Client: A phenylalanine sits on a target loop with methionines close by. What protein is this, and how does the binder meet it?

The target sequence: MTQNQQVGKRKPGTPGALSRWMQQKMNARMNRKIRRGHGKFMKMDVLILNTVGRRSGQPRETPVAWFGDGEDAWLIVASGGGSRHPDWHVNLMAHPDRASVELPGRDTVPVTPYVLDGAERERAWKSITAAQPRYEKYQNNSDREYPVVRLTPR

The starting minibinder: DEEDEDEDEREFLREMEKEIKLVKKLLERTGADPEFVEEVVRILRRQLKNFLRGFDVNEDEEDD

Consultant: The target is a deazaflavin-dependent nitroreductase family protein, and that residue is its Phe41. All structures and binding outcomes here are computed predictions, not measurements. The binder lays two helices against the target helix bearing Met22, Met26 and Met30 and the loop bearing Phe41 and Met42, then trails an acidic tail. Each step modifies the best design so far, called the reference.

Client: What does phenylalanine 36 to leucine do?

Consultant: It ranks about level with the start and is not kept. Neither side chain at this second-helix position makes lasting contact with the target, which may explain the indifference.

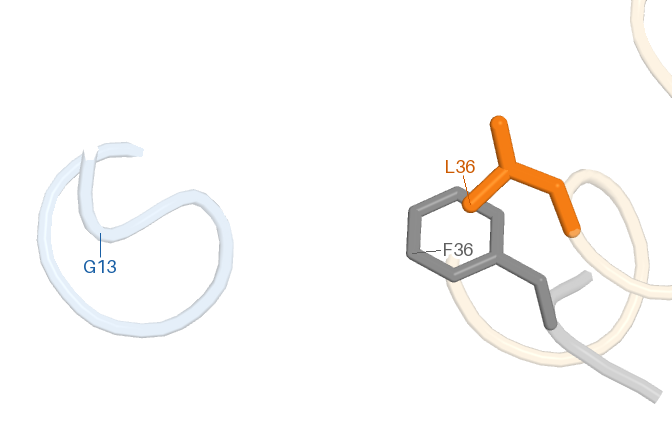
Phenylalanine 36 to leucine beside target Gly13, with the old side chain gray, the new one orange and the target blue. Only one of the repeated predictions is pictured each time, with dashes for its possible hydrogen bonds; the description keeps to bonds found in a majority of the models.

Client: And phenylalanine 55 to isoleucine, with glutamate 61 to glutamine?

Consultant: The rank hardly moves, so the reference stays. In the binder's tail, Phe55 rests against target Phe41, Met44, Val46, Val64 and Ala65, whereas isoleucine finds no stable partner. Binder Gln61 meets target Arg20, and binder Asp56 gains a hydrogen bond to Trp88, so gains may offset losses.

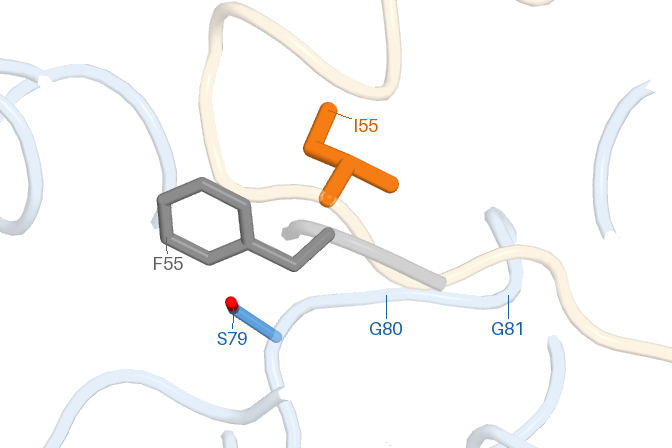
Phenylalanine 55 to isoleucine near target Ser79, Gly80 and Gly81, with the old binder laid onto the new pose.

Client: What about leucine 52 to methionine?

Consultant: That is a better predicted binder and becomes the reference. Both side chains reach from the second helix to target Phe41 and Met42, but flexible, unbranched methionine may fit them more comfortably. Elsewhere, binder Gln47 gains a hydrogen bond to target Gln23.

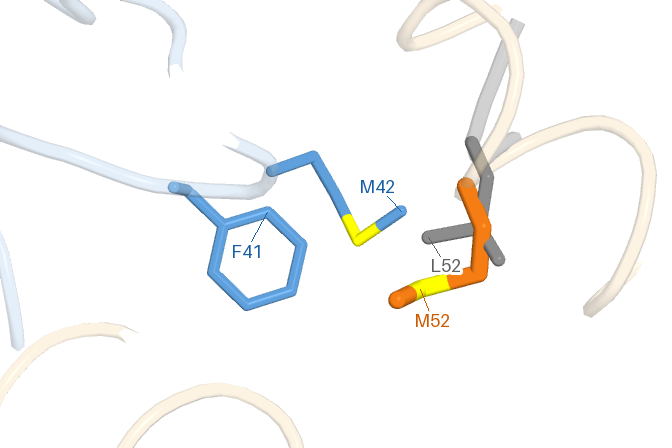
Leucine 52 to methionine, with target Phe41 and Met42.

Client: How does valine 23 to threonine fare?

Consultant: It ranks far lower and is dropped. Val23, on the binder's first helix, leans on target Trp21; threonine only grazes it, and the binder shifts. Swapping a methyl for a hydroxyl keeps the size but probably spoils a nonpolar contact.

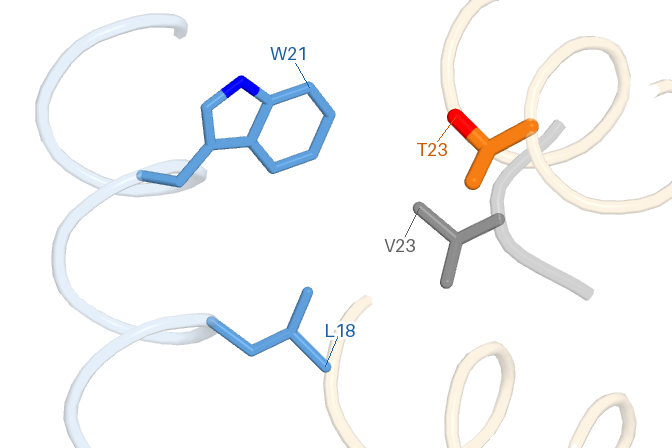
Valine 23 to threonine, with target Leu18 and Trp21.

Client: Phenylalanine 12 to aspartate, together with leucine 48 to threonine?

Consultant: The pair makes a far poorer predicted binder and is discarded. Binder Phe12 lies among target Met26, Arg29, Met30 and Phe41, while Leu48 reaches Met26 from the binder's other helix. The variant cannot be placed reliably, so its contacts are unknown. Small polar groups probably suit this greasy patch badly, though neither substitution can be blamed alone.

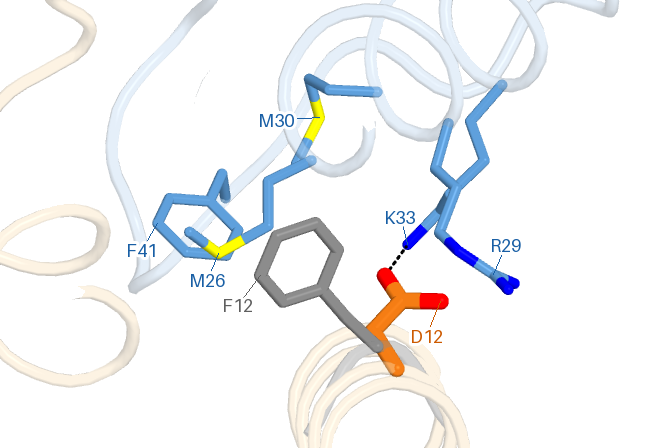
Phenylalanine 12 to aspartate, with target Met26, Arg29, Met30, Lys33 and Phe41.

Client: What happens with methionine 16 to tryptophan?

Consultant: It ranks far below the reference, which stands. Tryptophan keeps this first-helix position's contacts with target Met22, Met26 and Arg29, and adds Lys25. However, the binder moves, its Gln47 losing target Met22 and its Leu48 losing Met26. The rigid double ring may be too bulky to let its neighbours settle.

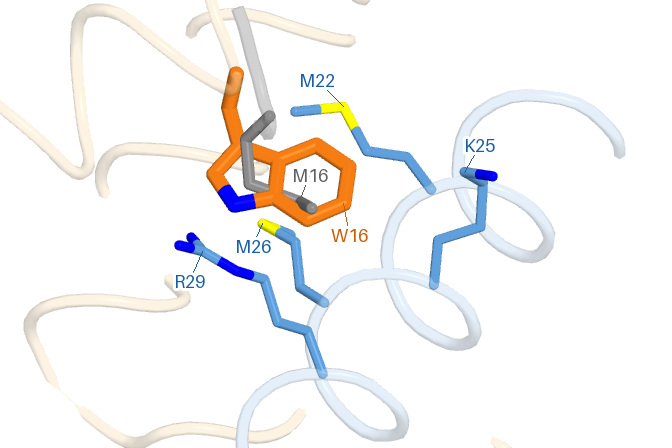
Methionine 16 to tryptophan, with target Met22, Lys25, Met26 and Arg29.

Client: And glutamate 61 to aspartate?

Consultant: The rank is essentially unchanged, and glutamate stays. This tail residue skims target Arg84 before, and Arg20 and Asp87 after. With the charge preserved and so little contact, length seems unimportant.

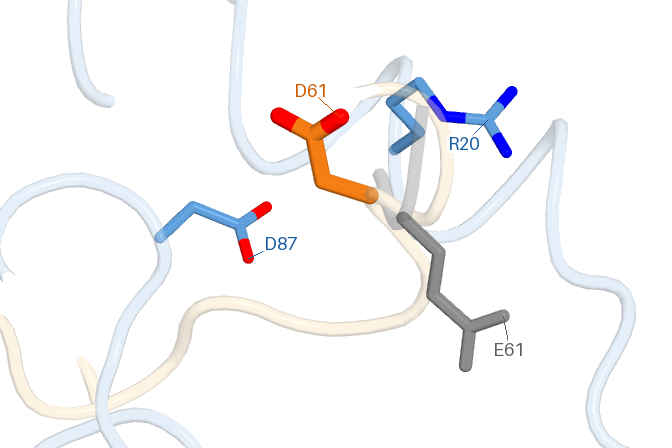
Glutamate 61 to aspartate near target Arg20 and Asp87, with the old binder laid onto the new pose.

Client: What of glutamine 47 to asparagine, plus glutamate 62 to serine?

Consultant: This step ranks lower and is not carried forward. From the binder's second helix, Gln47 hydrogen-bonds to target Ser19 and Gln23 and lies against Met22 and Met26. Asparagine keeps Ser19 and Met22 but loses the other two. In the tail, Glu62 has no regular partner and serine merely brushes target Asp87. Shorter reach at 47 is a plausible cause, though it is not isolated.

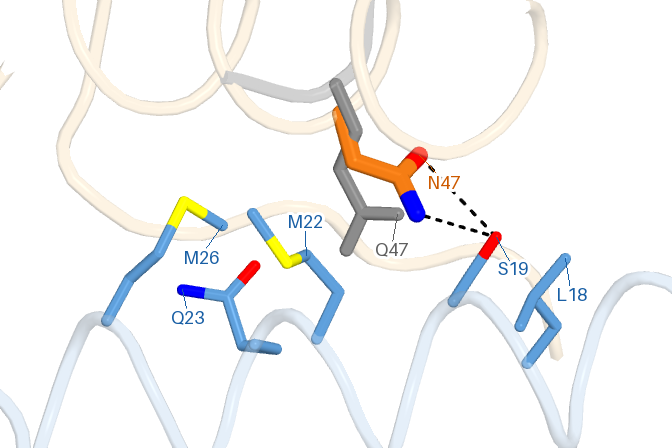
Glutamine 47 to asparagine, with target Ser19, Met22, Gln23 and Met26.

Client: Aspartate 56 to tyrosine?

Consultant: It ranks about the same, leaving the reference in place. In the tail, Asp56 touches target Gly80 and hydrogen-bonds to the backbone of Gly81. Tyrosine makes only glancing contacts in that area, suggesting the bond is dispensable.

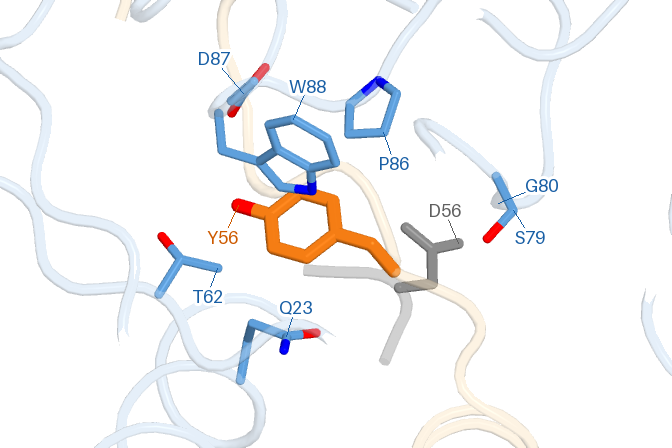
Aspartate 56 to tyrosine, with target residues including Ser79, Gly80, Pro86 and Trp88.

Client: How about valine 57 to threonine with asparagine 58 to leucine?

Consultant: It is neither a better nor a poorer predicted binder, and is set aside. Binder residue 57 moves from target Gln23 to Gly80. Binder Leu58, replacing a loosely engaged asparagine, settles against Ser19, Arg20 and Gln23 and forms a backbone hydrogen bond with Asp87. The pose shifts and other contacts go, so this looks like an even trade.

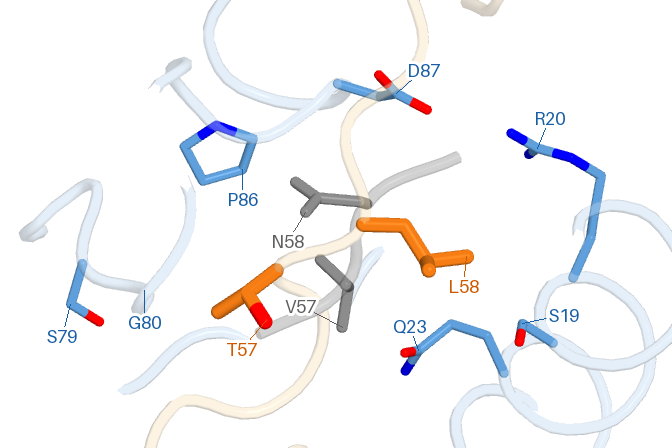
Asparagine 58 to leucine and valine 57 to threonine, with target Ser19, Arg20, Gln23, Gly80 and Asp87.

Client: What does phenylalanine 51 to isoleucine give?

Consultant: A far poorer predicted binder, so phenylalanine stays. Its ring extends from the second helix to target Met26, Met30 and Pro63. With isoleucine, no dependable binding arrangement emerges. Hydrophobicity alone seems insufficient, and the ring's reach and flat shape probably matter.

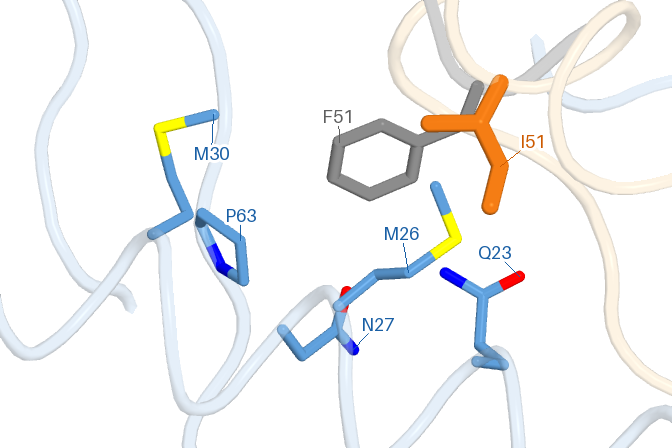
Phenylalanine 51 to isoleucine, with target residues including Met26, Met30 and Pro63.

Client: And glutamate 9 to aspartate?

Consultant: It ranks higher and becomes the reference. Both first-helix residues sit against target Phe41 and Met42 and hydrogen-bond to the Met42 backbone, so those contacts do not explain the gain. The binder shifts and its Phe51 now reaches Phe41, perhaps because the shorter acid permits a closer fit.

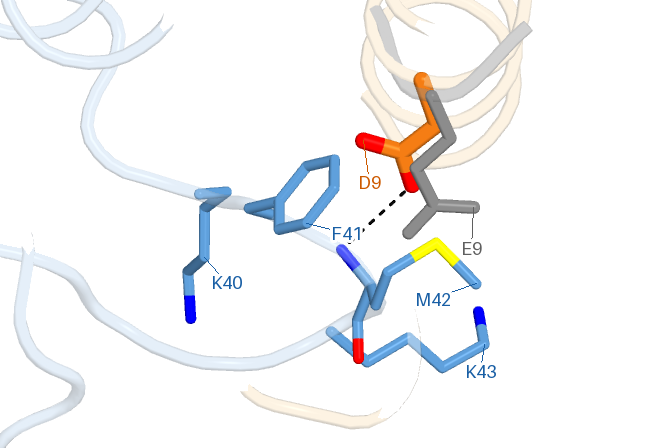
Glutamate 9 to aspartate, with target Lys40, Phe41, Met42 and Lys43.

Client: What about aspartate 8 to glutamate?

Consultant: The design ranks level with the reference and is not adopted. The longer first-helix acid keeps the hydrogen bond to target His38 and adds a salt bridge to Lys33. Water competes for such charges, which may be why the bridge brings no clear benefit.

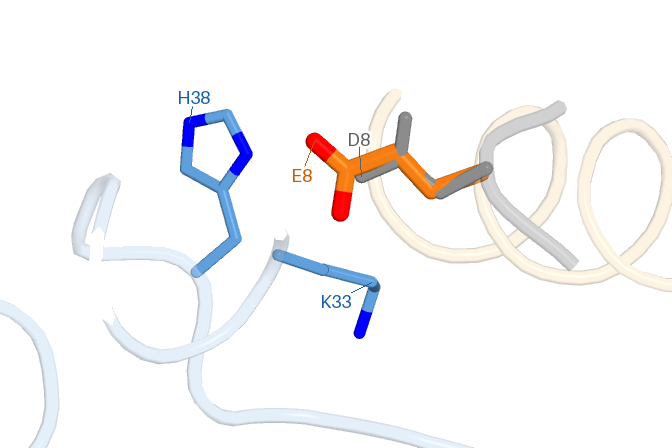
Aspartate 8 to glutamate, with target Lys33 and His38.

Client: Glutamate 5 to isoleucine, alongside methionine 16 to leucine?

Consultant: Together they rank lower, and neither is kept. In the binder's opening loop, residue 5 trades target Lys40 for Met42. Binder Leu16 still touches Met22, Met26 and Arg29, but the pose changes and binder Met52 loses Phe41. Branching at 16 may fit less well, though either substitution could be responsible.

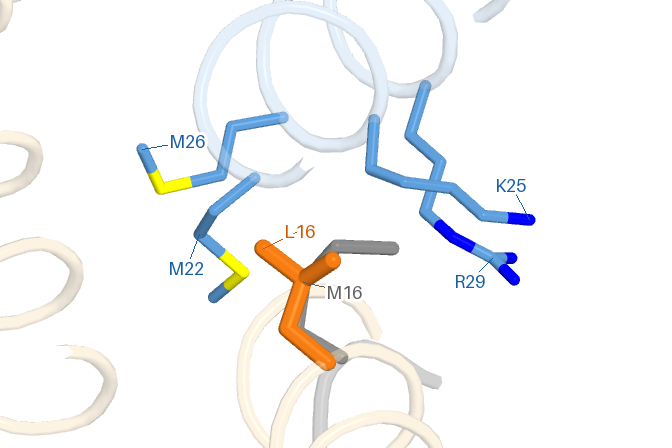
Methionine 16 to leucine, with target Met22, Lys25, Met26 and Arg29.

Client: And aspartate 8 to glutamate combined with phenylalanine 55 to leucine?

Consultant: There is no real change in rank, and the reference holds. Binder Glu8 retains target Lys33 and His38. Binder Leu55 keeps the ring's partners, Phe41, Val46, Val64 and Ala65, and adds Met30 and Pro63. An aromatic side chain therefore appears optional here.

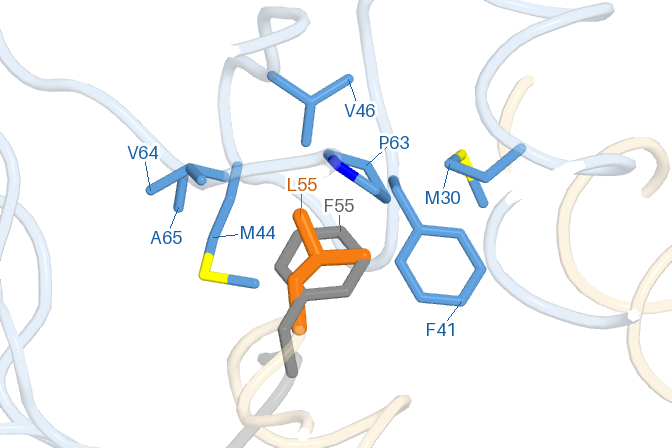
Phenylalanine 55 to leucine, with target residues including Met30, Phe41, Val46 and Pro63.

Client: How does glutamate 5 to methionine do with glycine 54 to threonine?

Consultant: It is a better predicted binder, and both substitutions enter the reference. Binder residue 5 leaves target Lys40 for nonpolar Met42. At the end of the second helix, Gly54 scarcely reaches target Met44 and Tyr135, whereas threonine supplies a side chain that rests on Tyr138. The binder shifts, and its Phe55 gains Met44 and Pro63. Added packing may help, but the credit cannot be divided, and isoleucine at 5 also reaches Met42 in a design that ranks lower.

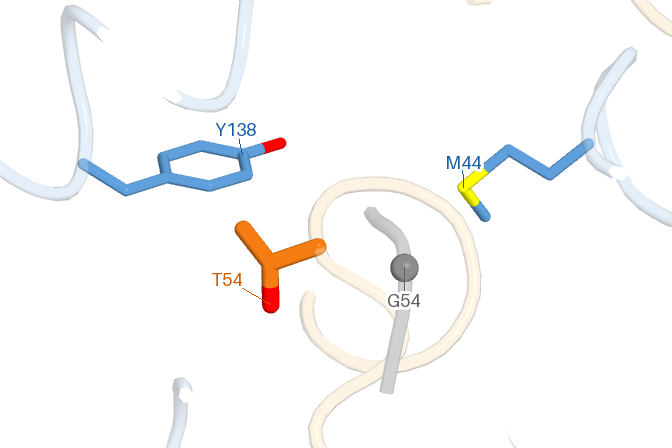
Glycine 54 to threonine, with target Met44 and Tyr138.

Client: What about leucine 48 to methionine?

Consultant: That ranks lower, so leucine remains. Either side chain touches target Met26. With methionine, the second helix gains contacts around target Leu18 and Trp21, while binder Met52 loses Phe41 and binder Phe55 loses Pro63 and Val64. Leucine may seat that end of the helix better.

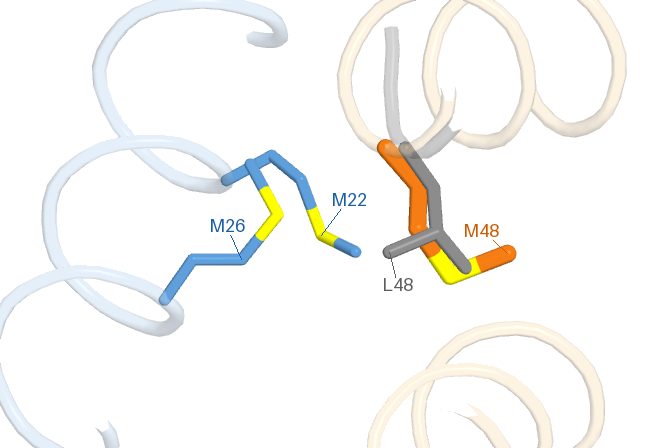
Leucine 48 to methionine, with target Met22 and Met26.

Client: Which design is best overall?

Consultant: The one combining leucine 52 to methionine, glutamate 9 to aspartate, glutamate 5 to methionine and glycine 54 to threonine. It ranks far higher than the start, and its interface is predicted with confidence.

Its sequence: DEEDMDEDDREFLREMEKEIKLVKKLLERTGADPEFVEEVVRILRRQLKNFMRTFDVNEDEEDD

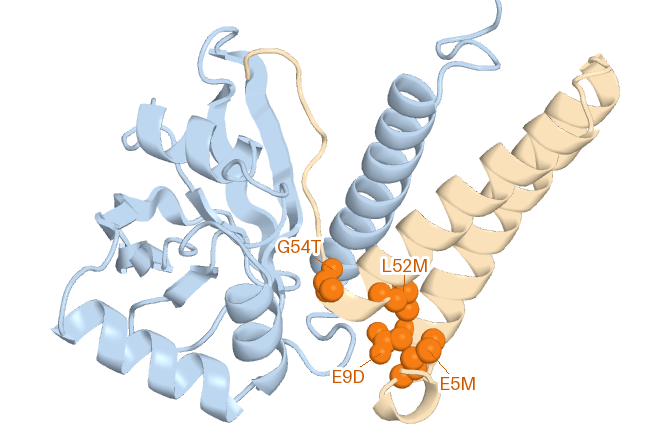
The final complex, with the target pale blue, the binder pale orange and side chains that differ from the start as orange spheres.

Client: So what does this target want from a binder?

Consultant: The predictions favor a closely fitted nonpolar face over target Trp21, Met22, Met26, Met30 and Phe41. On the binder, that means an aromatic ring at 51, valine at 23, leucine at 48 and flexible methionines at 16 and 52. A short acid at 9 is preferred beside the target's Met42 backbone. Binder Phe12, the long polar Gln47, and Met5 with Thr54 are also favored, though only on the evidence of paired substitutions.

They disfavor making that face's nonpolar residues polar, adding tryptophan's bulk at 16, or replacing the ring at 51 with isoleucine. An extra salt bridge at 8 and the substitutions tried from 55 to 61 leave predicted binding much the same, so a new contact alone is no assurance of a higher rank.